Designing a minibinder against an archaeal YbaK-domain protein

The target is a YbaK/aminoacyl-tRNA synthetase-associated domain-containing protein from Euryarchaeota.

Target sequence: MKNLKERVKNYDTEFIEFKEKVRTVKQAEELLGISSREIIKSLVMIGDEPILCIIPGNKSIDFKKLRKFCENIRLATEEEVLNMTGYKVGGVPPILDIKVLIDKRVMNKEYVYGGGGNEHALLKIKPQDIVKINRNIEIVNIAK

Starting binder: MLKEILEIFEKDLKEFVEDFKEEIKKKGGNPSKEELFKIFKDTFQDFIGSFLQDVNEKFGYTI

Computed backbone of the complex, before any changes:
């Protein structure tokens, strides 16, 4: 597994660590004092291959839109997330070595906050840099 | 917990029924056997995904 910190070191990023767990959008809002609009969710799906879906924290996956990209797509289980990504649910960063679909609404923010690799860390990052760093990523409309 | 799960289920089930009904109407209310089964499969899979997502969101299981 590639070191997340190494992958982002030359970009305008910040890791923010907490003694408390920060696994949910609500926990991130409370600990940072920011709106869920500034938070992103990293949701691992299973289709023909693993797919990371990145959407704004105040939105949900629209499975009708998502199905257009892959038939029989579903949420991965916690065990599947760990086995396929090396990260636990609640710590999945917006940078992985699998196919990534990022919702277009994420691109409207200057900075976003996502999983920082474990349940005690968040990663502050520019959406443009999420797109640059990921090797296999597409900007799409998958949220509602 | 039971009340909240049932509220999510009922809300998502209503959406499933409406989506299913709309897809039937697109076929003039008279889909072929194959069309009917595909419509049901697709809309039911959407319901499953939505329900699991809504439960995860309500009970703080994902970020």
């Amino acid at each position: 597994m590639k070191n997340l910190k190494e992958r982002v070191k030359n970009y305008d990023t910040e890791f923010i660590e907490f003694k408390e767990k920060v696994r949910t959008v609500k926990q991130a809002e409370e600990l940072l004092g920011i709106s869920s609009r500034e938070i992103i969710k990293s949701l691992v799906m299973i289709g023909d291959e693993p797919i990371l879906c990145i959407i704004p924290g105040n939105k949900s996956i629209d499975f009708k839109k998502l199905r257009k990209f892959c038939e029989n797509i579903r949420l991965a289980t916690e065990e599947e997330v760990l086995n396929m990504t090396g990260y636990k649910v609640g710590g999945v960063p917006p940078i992985l070595d699998i196919k990534v679909l990022i919702d277009k609404r994420v691109m409207n923010k200057e900075y976003v906050y996502g999983g920082g690799g474990n349940e005690h860390a968040l990663l502050k990052i520019k959406p443009q840099d999420i797109v640059k760093i990921n090797r296999n990523i597409e900007i799409v409309n998958i949220a509602k | 917990m039971l009340k909240e799960i049932l509220e999510i289920f009922e809300k998502d089930l209503k959406e499933f029924v409406e989506d299913f009904k709309e897809e039937i109407k697109k076929k003039g209310g008279n889909p072929s056997k194959e069309e009917l089964f595909k419509i049901f499969k697709d809309t039911f899979q959407d319901f499953i995904g939505s329900f699991l997502q809504d439960v995860n969101e309500k009970f703080g299981y994902t970020i």

None of these binders has been made or tested, and every structure and binding effect is a prediction.

Trial 1. Q: What do G49F and Q53Y do in the binder's second helix? A: The pair underperforms the starting design, our baseline, in silico. Gln53 lies against target Ser60, Ile61 and Phe63 and hydrogen-bonds to the Ile61 backbone, while Gly49 makes little contact. Two new rings may crowd this surface, but the variant's placement is uncertain.

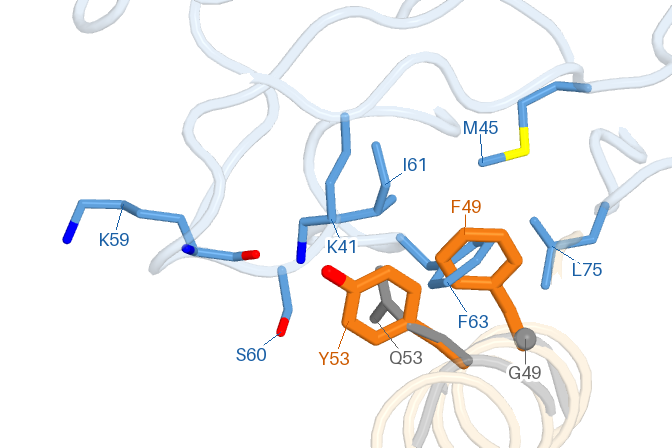
G49F and Q53Y overlaid on the earlier pose near target Ile61, Phe63 and Leu75, with old side chains gray, new ones orange and target residues blue. Here and below, any dashes link polar atoms that lie close in one sampled model; the description keeps to bonds found in a majority of the models.

Trial 2. Q: How do N56H and E57D in that helix fare with I63V in the binder's tail? A: They rank lower. Asn56 contributes little contact, but Glu57 forms a salt bridge with target Lys41, and Ile63 rests on target Arg23, Thr24, Val25 and Gly90. Shortening both could weaken these contacts, though no reliable pose confirms it.

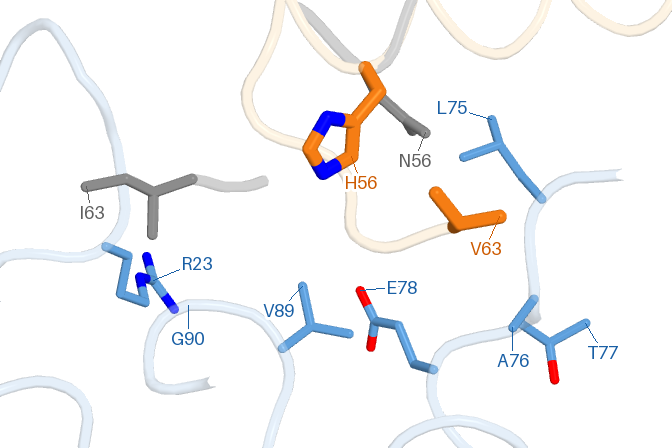
I63V and N56H overlaid on the earlier pose near target Arg23, Leu75 and Val89.

Trial 3. Q: What about I63L alone? A: It is predicted to be neutral, and the baseline stays. The tail gives up its packing and backbone hydrogen bond at target Arg23, and leucine settles against target Leu43. One contact patch apparently substitutes for another.

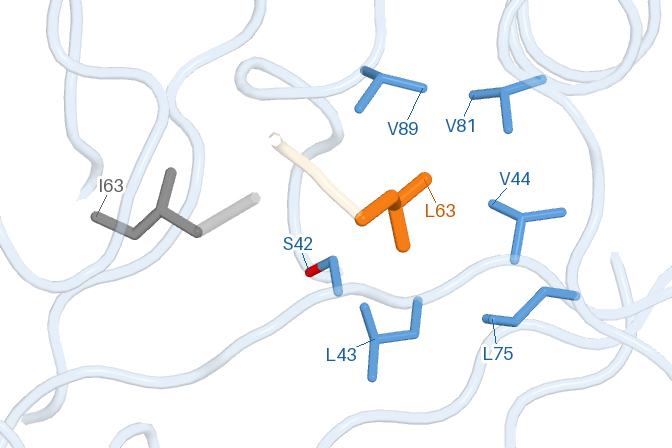
I63L near target Leu43 and Val89, with the old binder overlaid on the new pose.

Trial 4. Q: What follows from Q45H in the second helix? A: It outperforms the baseline in silico and replaces it. Gln45 hydrogen-bonds to target Asn72; histidine lies against Asn72 and Ile73 and bonds to the Ile73 backbone. A ring offering both packing and a polar contact seems to outweigh the loss of binder Lys41's bond to target Asn72.

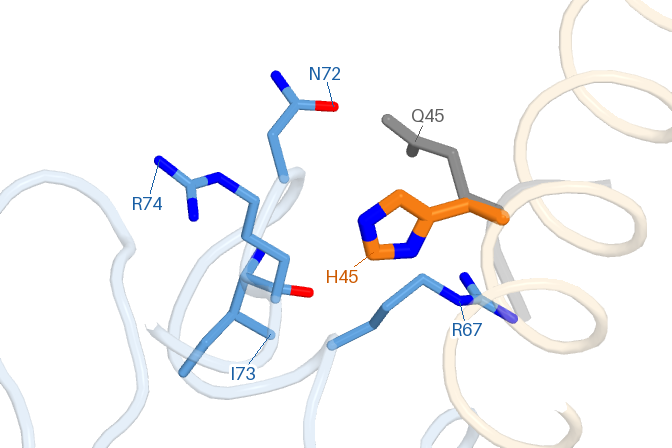
Q45H beside target Asn72 and Ile73.

Trial 5. Q: What happens with D46H and Q53P? A: They are predicted to be strongly deleterious. Asp46 touches target Phe63 and Lys64 and pairs with Arg67. Histidine removes its negative charge, while proline removes Gln53's hydrogen-bonding side chain and tends to disrupt helices. With the pose unresolved, either could be responsible.

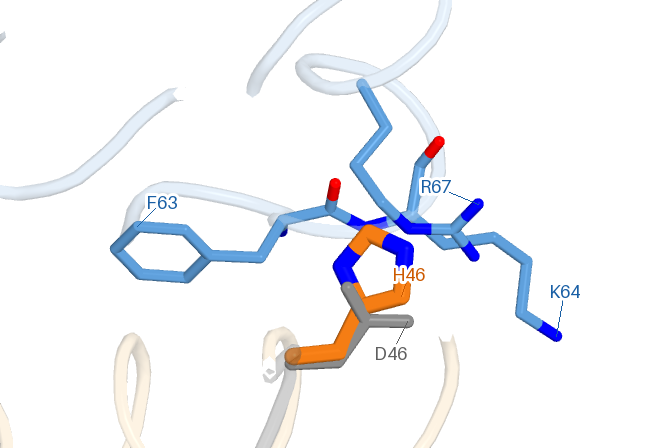
D46H overlaid on the earlier pose near target Phe63, Lys64 and Arg67.

Trial 6. Q: And D42H with D46Q, one helical turn apart? A: This variant ranks far lower. Both aspartates form salt bridges with target Arg67, although Asp42 also sits near the like-charged target Glu71. Leaving Arg67 without a partner may be costly, but the new contacts cannot be reliably modelled.

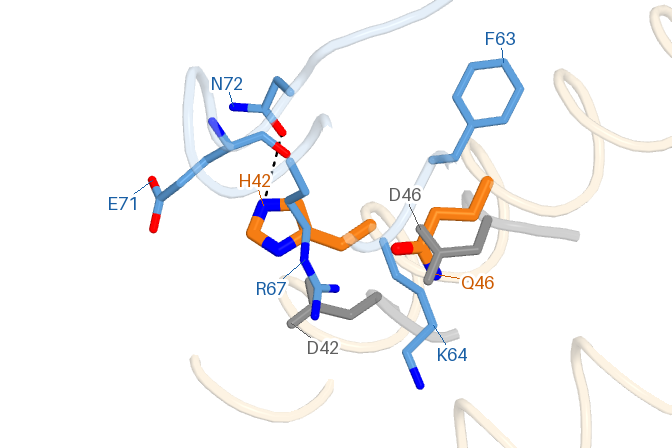
D42H and D46Q near target Phe63, Arg67 and Glu71.

Trial 7. Q: Does T62S in the tail matter? A: It ranks about level with the baseline and is not kept. Thr62 only grazes target Arg23 and Thr24 in the current model, whereas serine hydrogen-bonds to Arg23 and touches Val89. These added contacts bring no clear predicted gain.

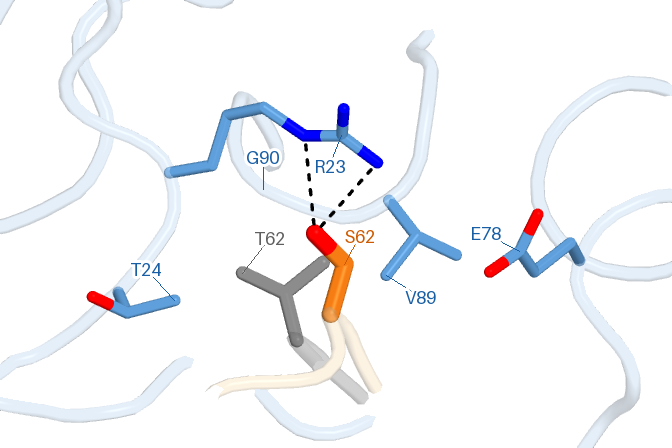
T62S beside target Arg23, Thr24 and Val89.

Trial 8. Q: What is the effect of Q53M with G60D in the tail? A: The combination is expected to hurt. Methionine cannot replicate Gln53's bond to the target Ile61 backbone, and aspartate restricts a flexible glycine position close to target Thr24. Both explanations are tentative, since the binder finds no dependable placement.

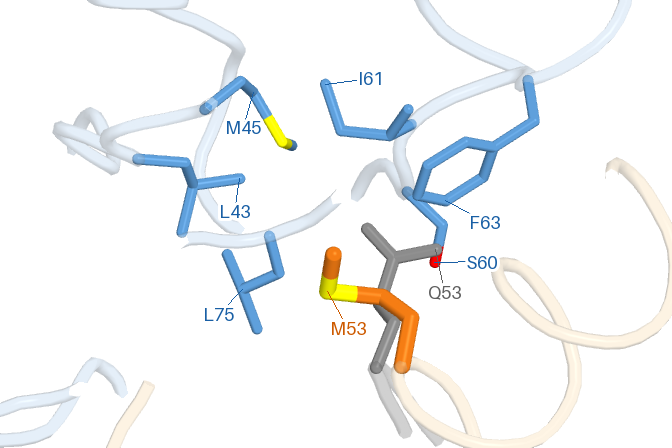
Q53M near target Ser60, Ile61 and Phe63.

Trial 9. Q: How do G49A, S50E and G60Q compare? A: They are inferior by the score. The original residues only skim the target: Gly49 at Phe63 and Leu75, Ser50 at Phe63 and Lys144, and Gly60 at Thr24. The variant's pose is uncertain, and such light contacts do not explain the drop.

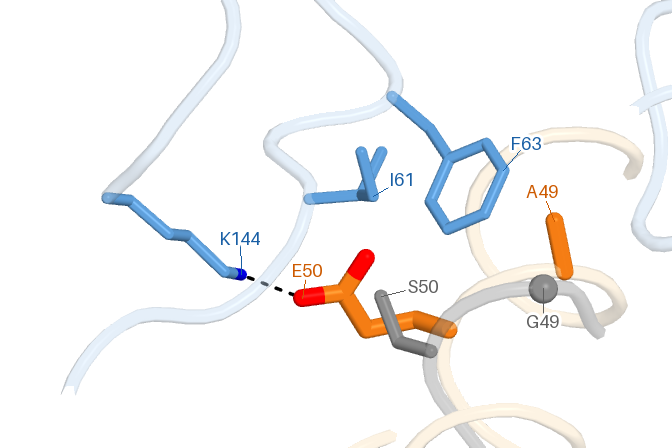
G49A and S50E near target Phe63 and Lys144.

Trial 10. Q: What comes of D42N, D46E and E57M? A: Together they underperform by a wide margin in silico. Position 46 stays acidic but lengthens, while the charges that pair Asp42 with target Arg67 and Glu57 with target Lys41 disappear. Lost salt bridges are a plausible cause, without a trustworthy pose to check.

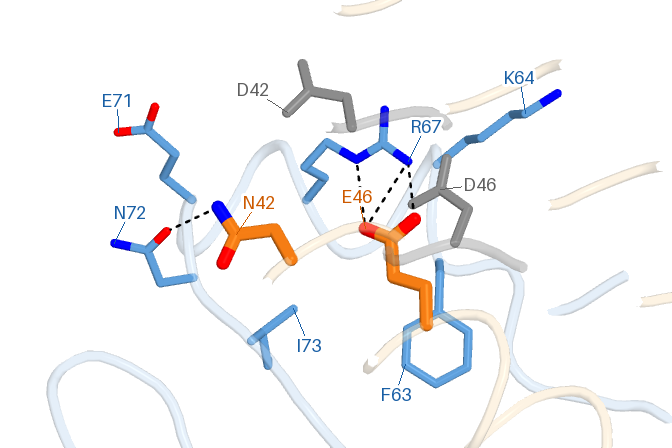
D42N and D46E near target Lys64, Arg67 and Glu71.

Trial 11. Q: What about the aromatic substitutions G49Y and I63F? A: They rank lower. In this baseline, Gly49 has little contact and Ile63 merely brushes target Ser42, Val89 and Gly90. The complex cannot be modelled with confidence, but this is the second losing variant with a large ring at 49, hinting at limited room.

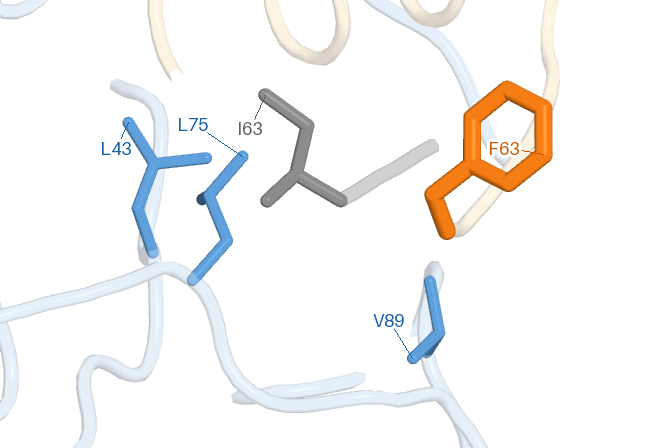
I63F overlaid on the earlier pose near target Leu43, Leu75 and Val89.

Trial 12. Q: What happens when G49Q accompanies I63L? A: The pair is predicted to be beneficial and becomes the baseline. Gln49 fills glycine's gap, lying against target Phe63 and Arg74 and hydrogen-bonding to the Leu75 backbone. Leu63 engages target Arg23, Thr24, Val25 and Gly90, with a backbone bond to Arg23, while binder His45 loses its packing on target Ile73. Glutamine's reach and polar tip may matter most, but I63L was neutral on a different baseline, so the credit remains shared.

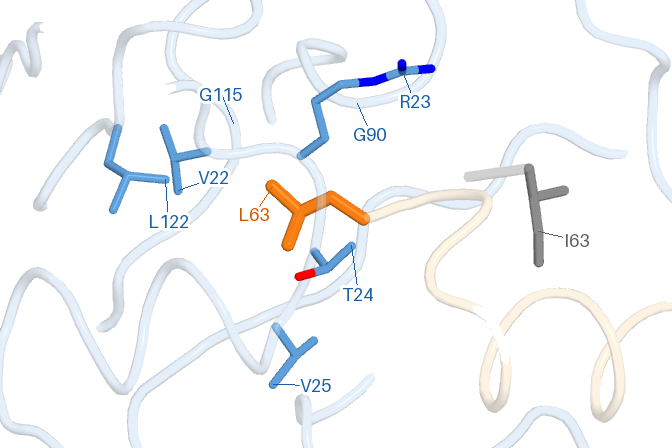
I63L near target Arg23, Thr24, Val25 and Gly90, with the old binder overlaid on the new pose.

Trial 13. Q: What does H45V do? A: It is expected to hurt badly, and the predicted pose becomes unreliable. Histidine rests on target Asn72 and bonds to the Ile73 backbone. Valine is shorter, has no hydrogen-bonding side chain and suits helices poorly, so this position probably needs polar reach.

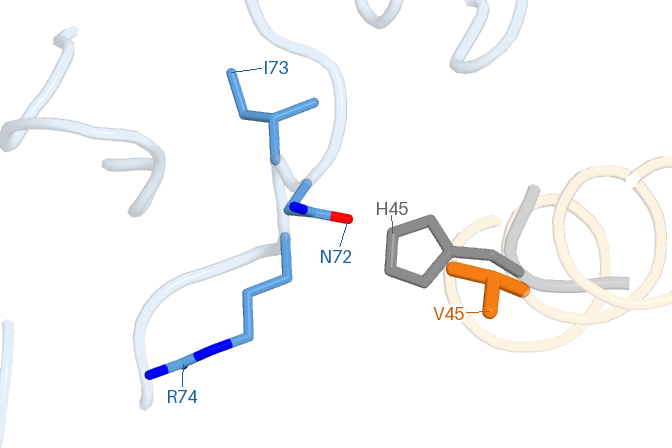
H45V beside target Asn72, Ile73 and Arg74.

Trial 14. Q: How do D42K, D46S and Q53Y fare together? A: They are superior by the score and form the next baseline. Lys42 still lies against target Arg67 but pairs with Glu71, displacing binder Lys38. Ser46 keeps contact with target Phe63 and hydrogen-bonds to Arg67. Tyr53 trades glutamine's backbone bond for one to target Lys41 and covers Leu43, Ser60 and Ile61, while binder Leu63 leaves target Gly90.

In the binder's first helix, Asp19 switches from target Lys64 to Arg67, Glu23 joins it, and Glu22 takes over Lys64. This compensation may explain why losing both aspartates is tolerated here, unlike in trial 6. No single substitution can claim the gain.

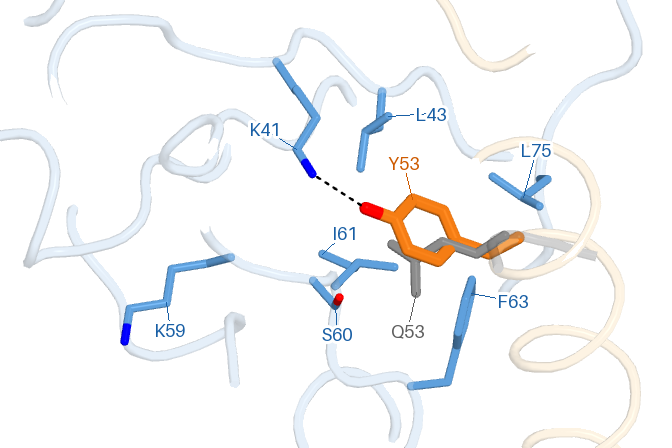
Q53Y near target Lys41, Leu43, Ser60 and Ile61.

Trial 15. Q: What results from K42S, L52R and Y53G? A: The variant is far inferior by the score. Ser42 hydrogen-bonds to target Arg67, and Arg52 gains packing and a backbone bond at target Leu75. However, the salt bridge to target Glu71, tyrosine's contacts and binder Thr62's contact with target Val89 all vanish. The losses apparently dominate, and glycine may also loosen the helix.

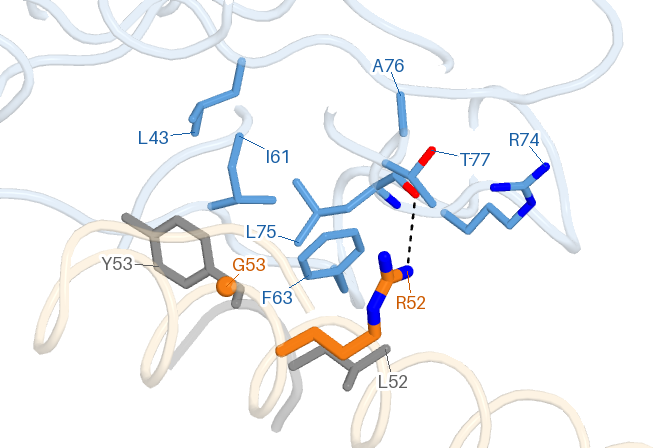
L52R and Y53G near target Leu43, Ile61 and Leu75.

Trial 16. Q: What about E15K in the first helix? A: It is predicted to be deleterious. A salt bridge with target Lys144 becomes a meeting of positive charges. That repulsion likely outweighs a new contact between binder Tyr53 and target Phe63.

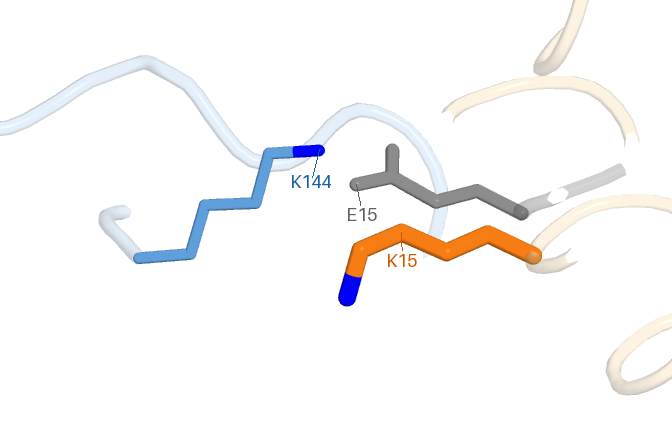
E15K beside target Lys144.

Trial 17. Q: How do K42D, Q49G and E57D compare? A: They rank far lower. Asp42 faces the like-charged target Glu71, Gly49 loses glutamine's packing and backbone bond, and Asp57 still pairs with target Lys41. Binder Lys38 and Asp19 regain their original partners, but the first helix's three newer salt bridges disappear. The contacts point toward positions 42 and 49, without separating them.

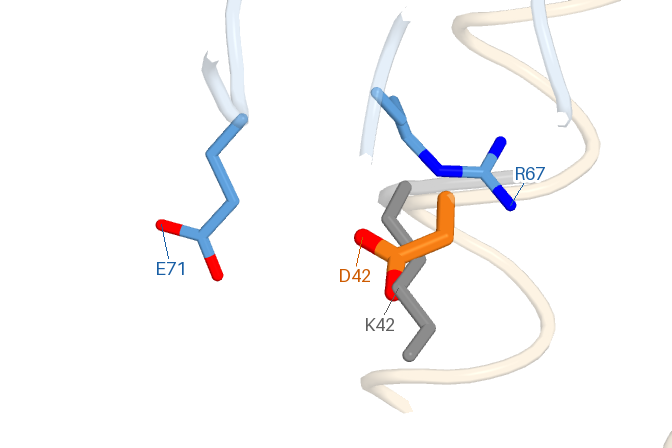
K42D beside target Arg67 and Glu71.

The best design comes from trial 14. It carries D42K, Q45H, D46S, G49Q, Q53Y and I63L and ranks far above the start, with a confidently predicted interface.

Final binder: MLKEILEIFEKDLKEFVEDFKEEIKKKGGNPSKEELFKIFKKTFHSFIQSFLYDVNEKFGYTL

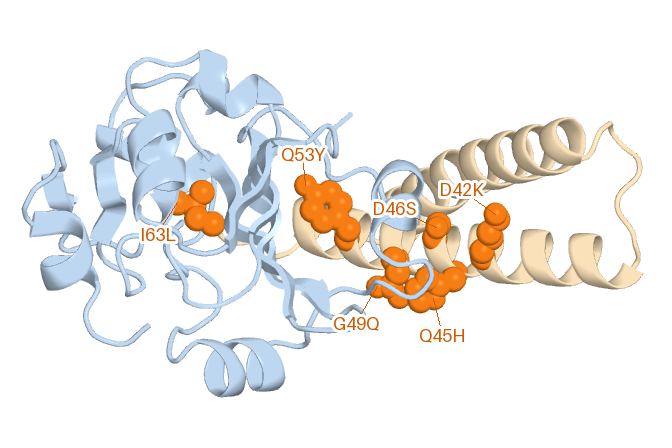
The final complex, with the target pale blue, the binder pale orange and side chains differing from the start as orange spheres.

The predictions favor a second helix whose side chains both pack and hydrogen-bond: histidine at 45 for target Asn72 and Ile73, glutamine at 49 for target Phe63, Arg74 and Leu75, and tyrosine at 53 for target Lys41, Leu43, Ser60 and Ile61. Around these they favor matched charges: acids at binder 15, 19, 22, 23 and 57 for target Lys144, Lys64, Arg67 and Lys41, and lysine at 42 for target Glu71, alongside a small polar Ser46. The tail accommodates leucine or isoleucine at 63, though its modelled position varies.

The evidence is clearest for His45 and Glu15, each tested alone, and argues against valine at 45 or a positive charge facing target Lys144. Combined substitutions suggest, less firmly, avoiding large aromatics at 49, proline or glycine at 53, and leaving target Arg67 without an acidic partner.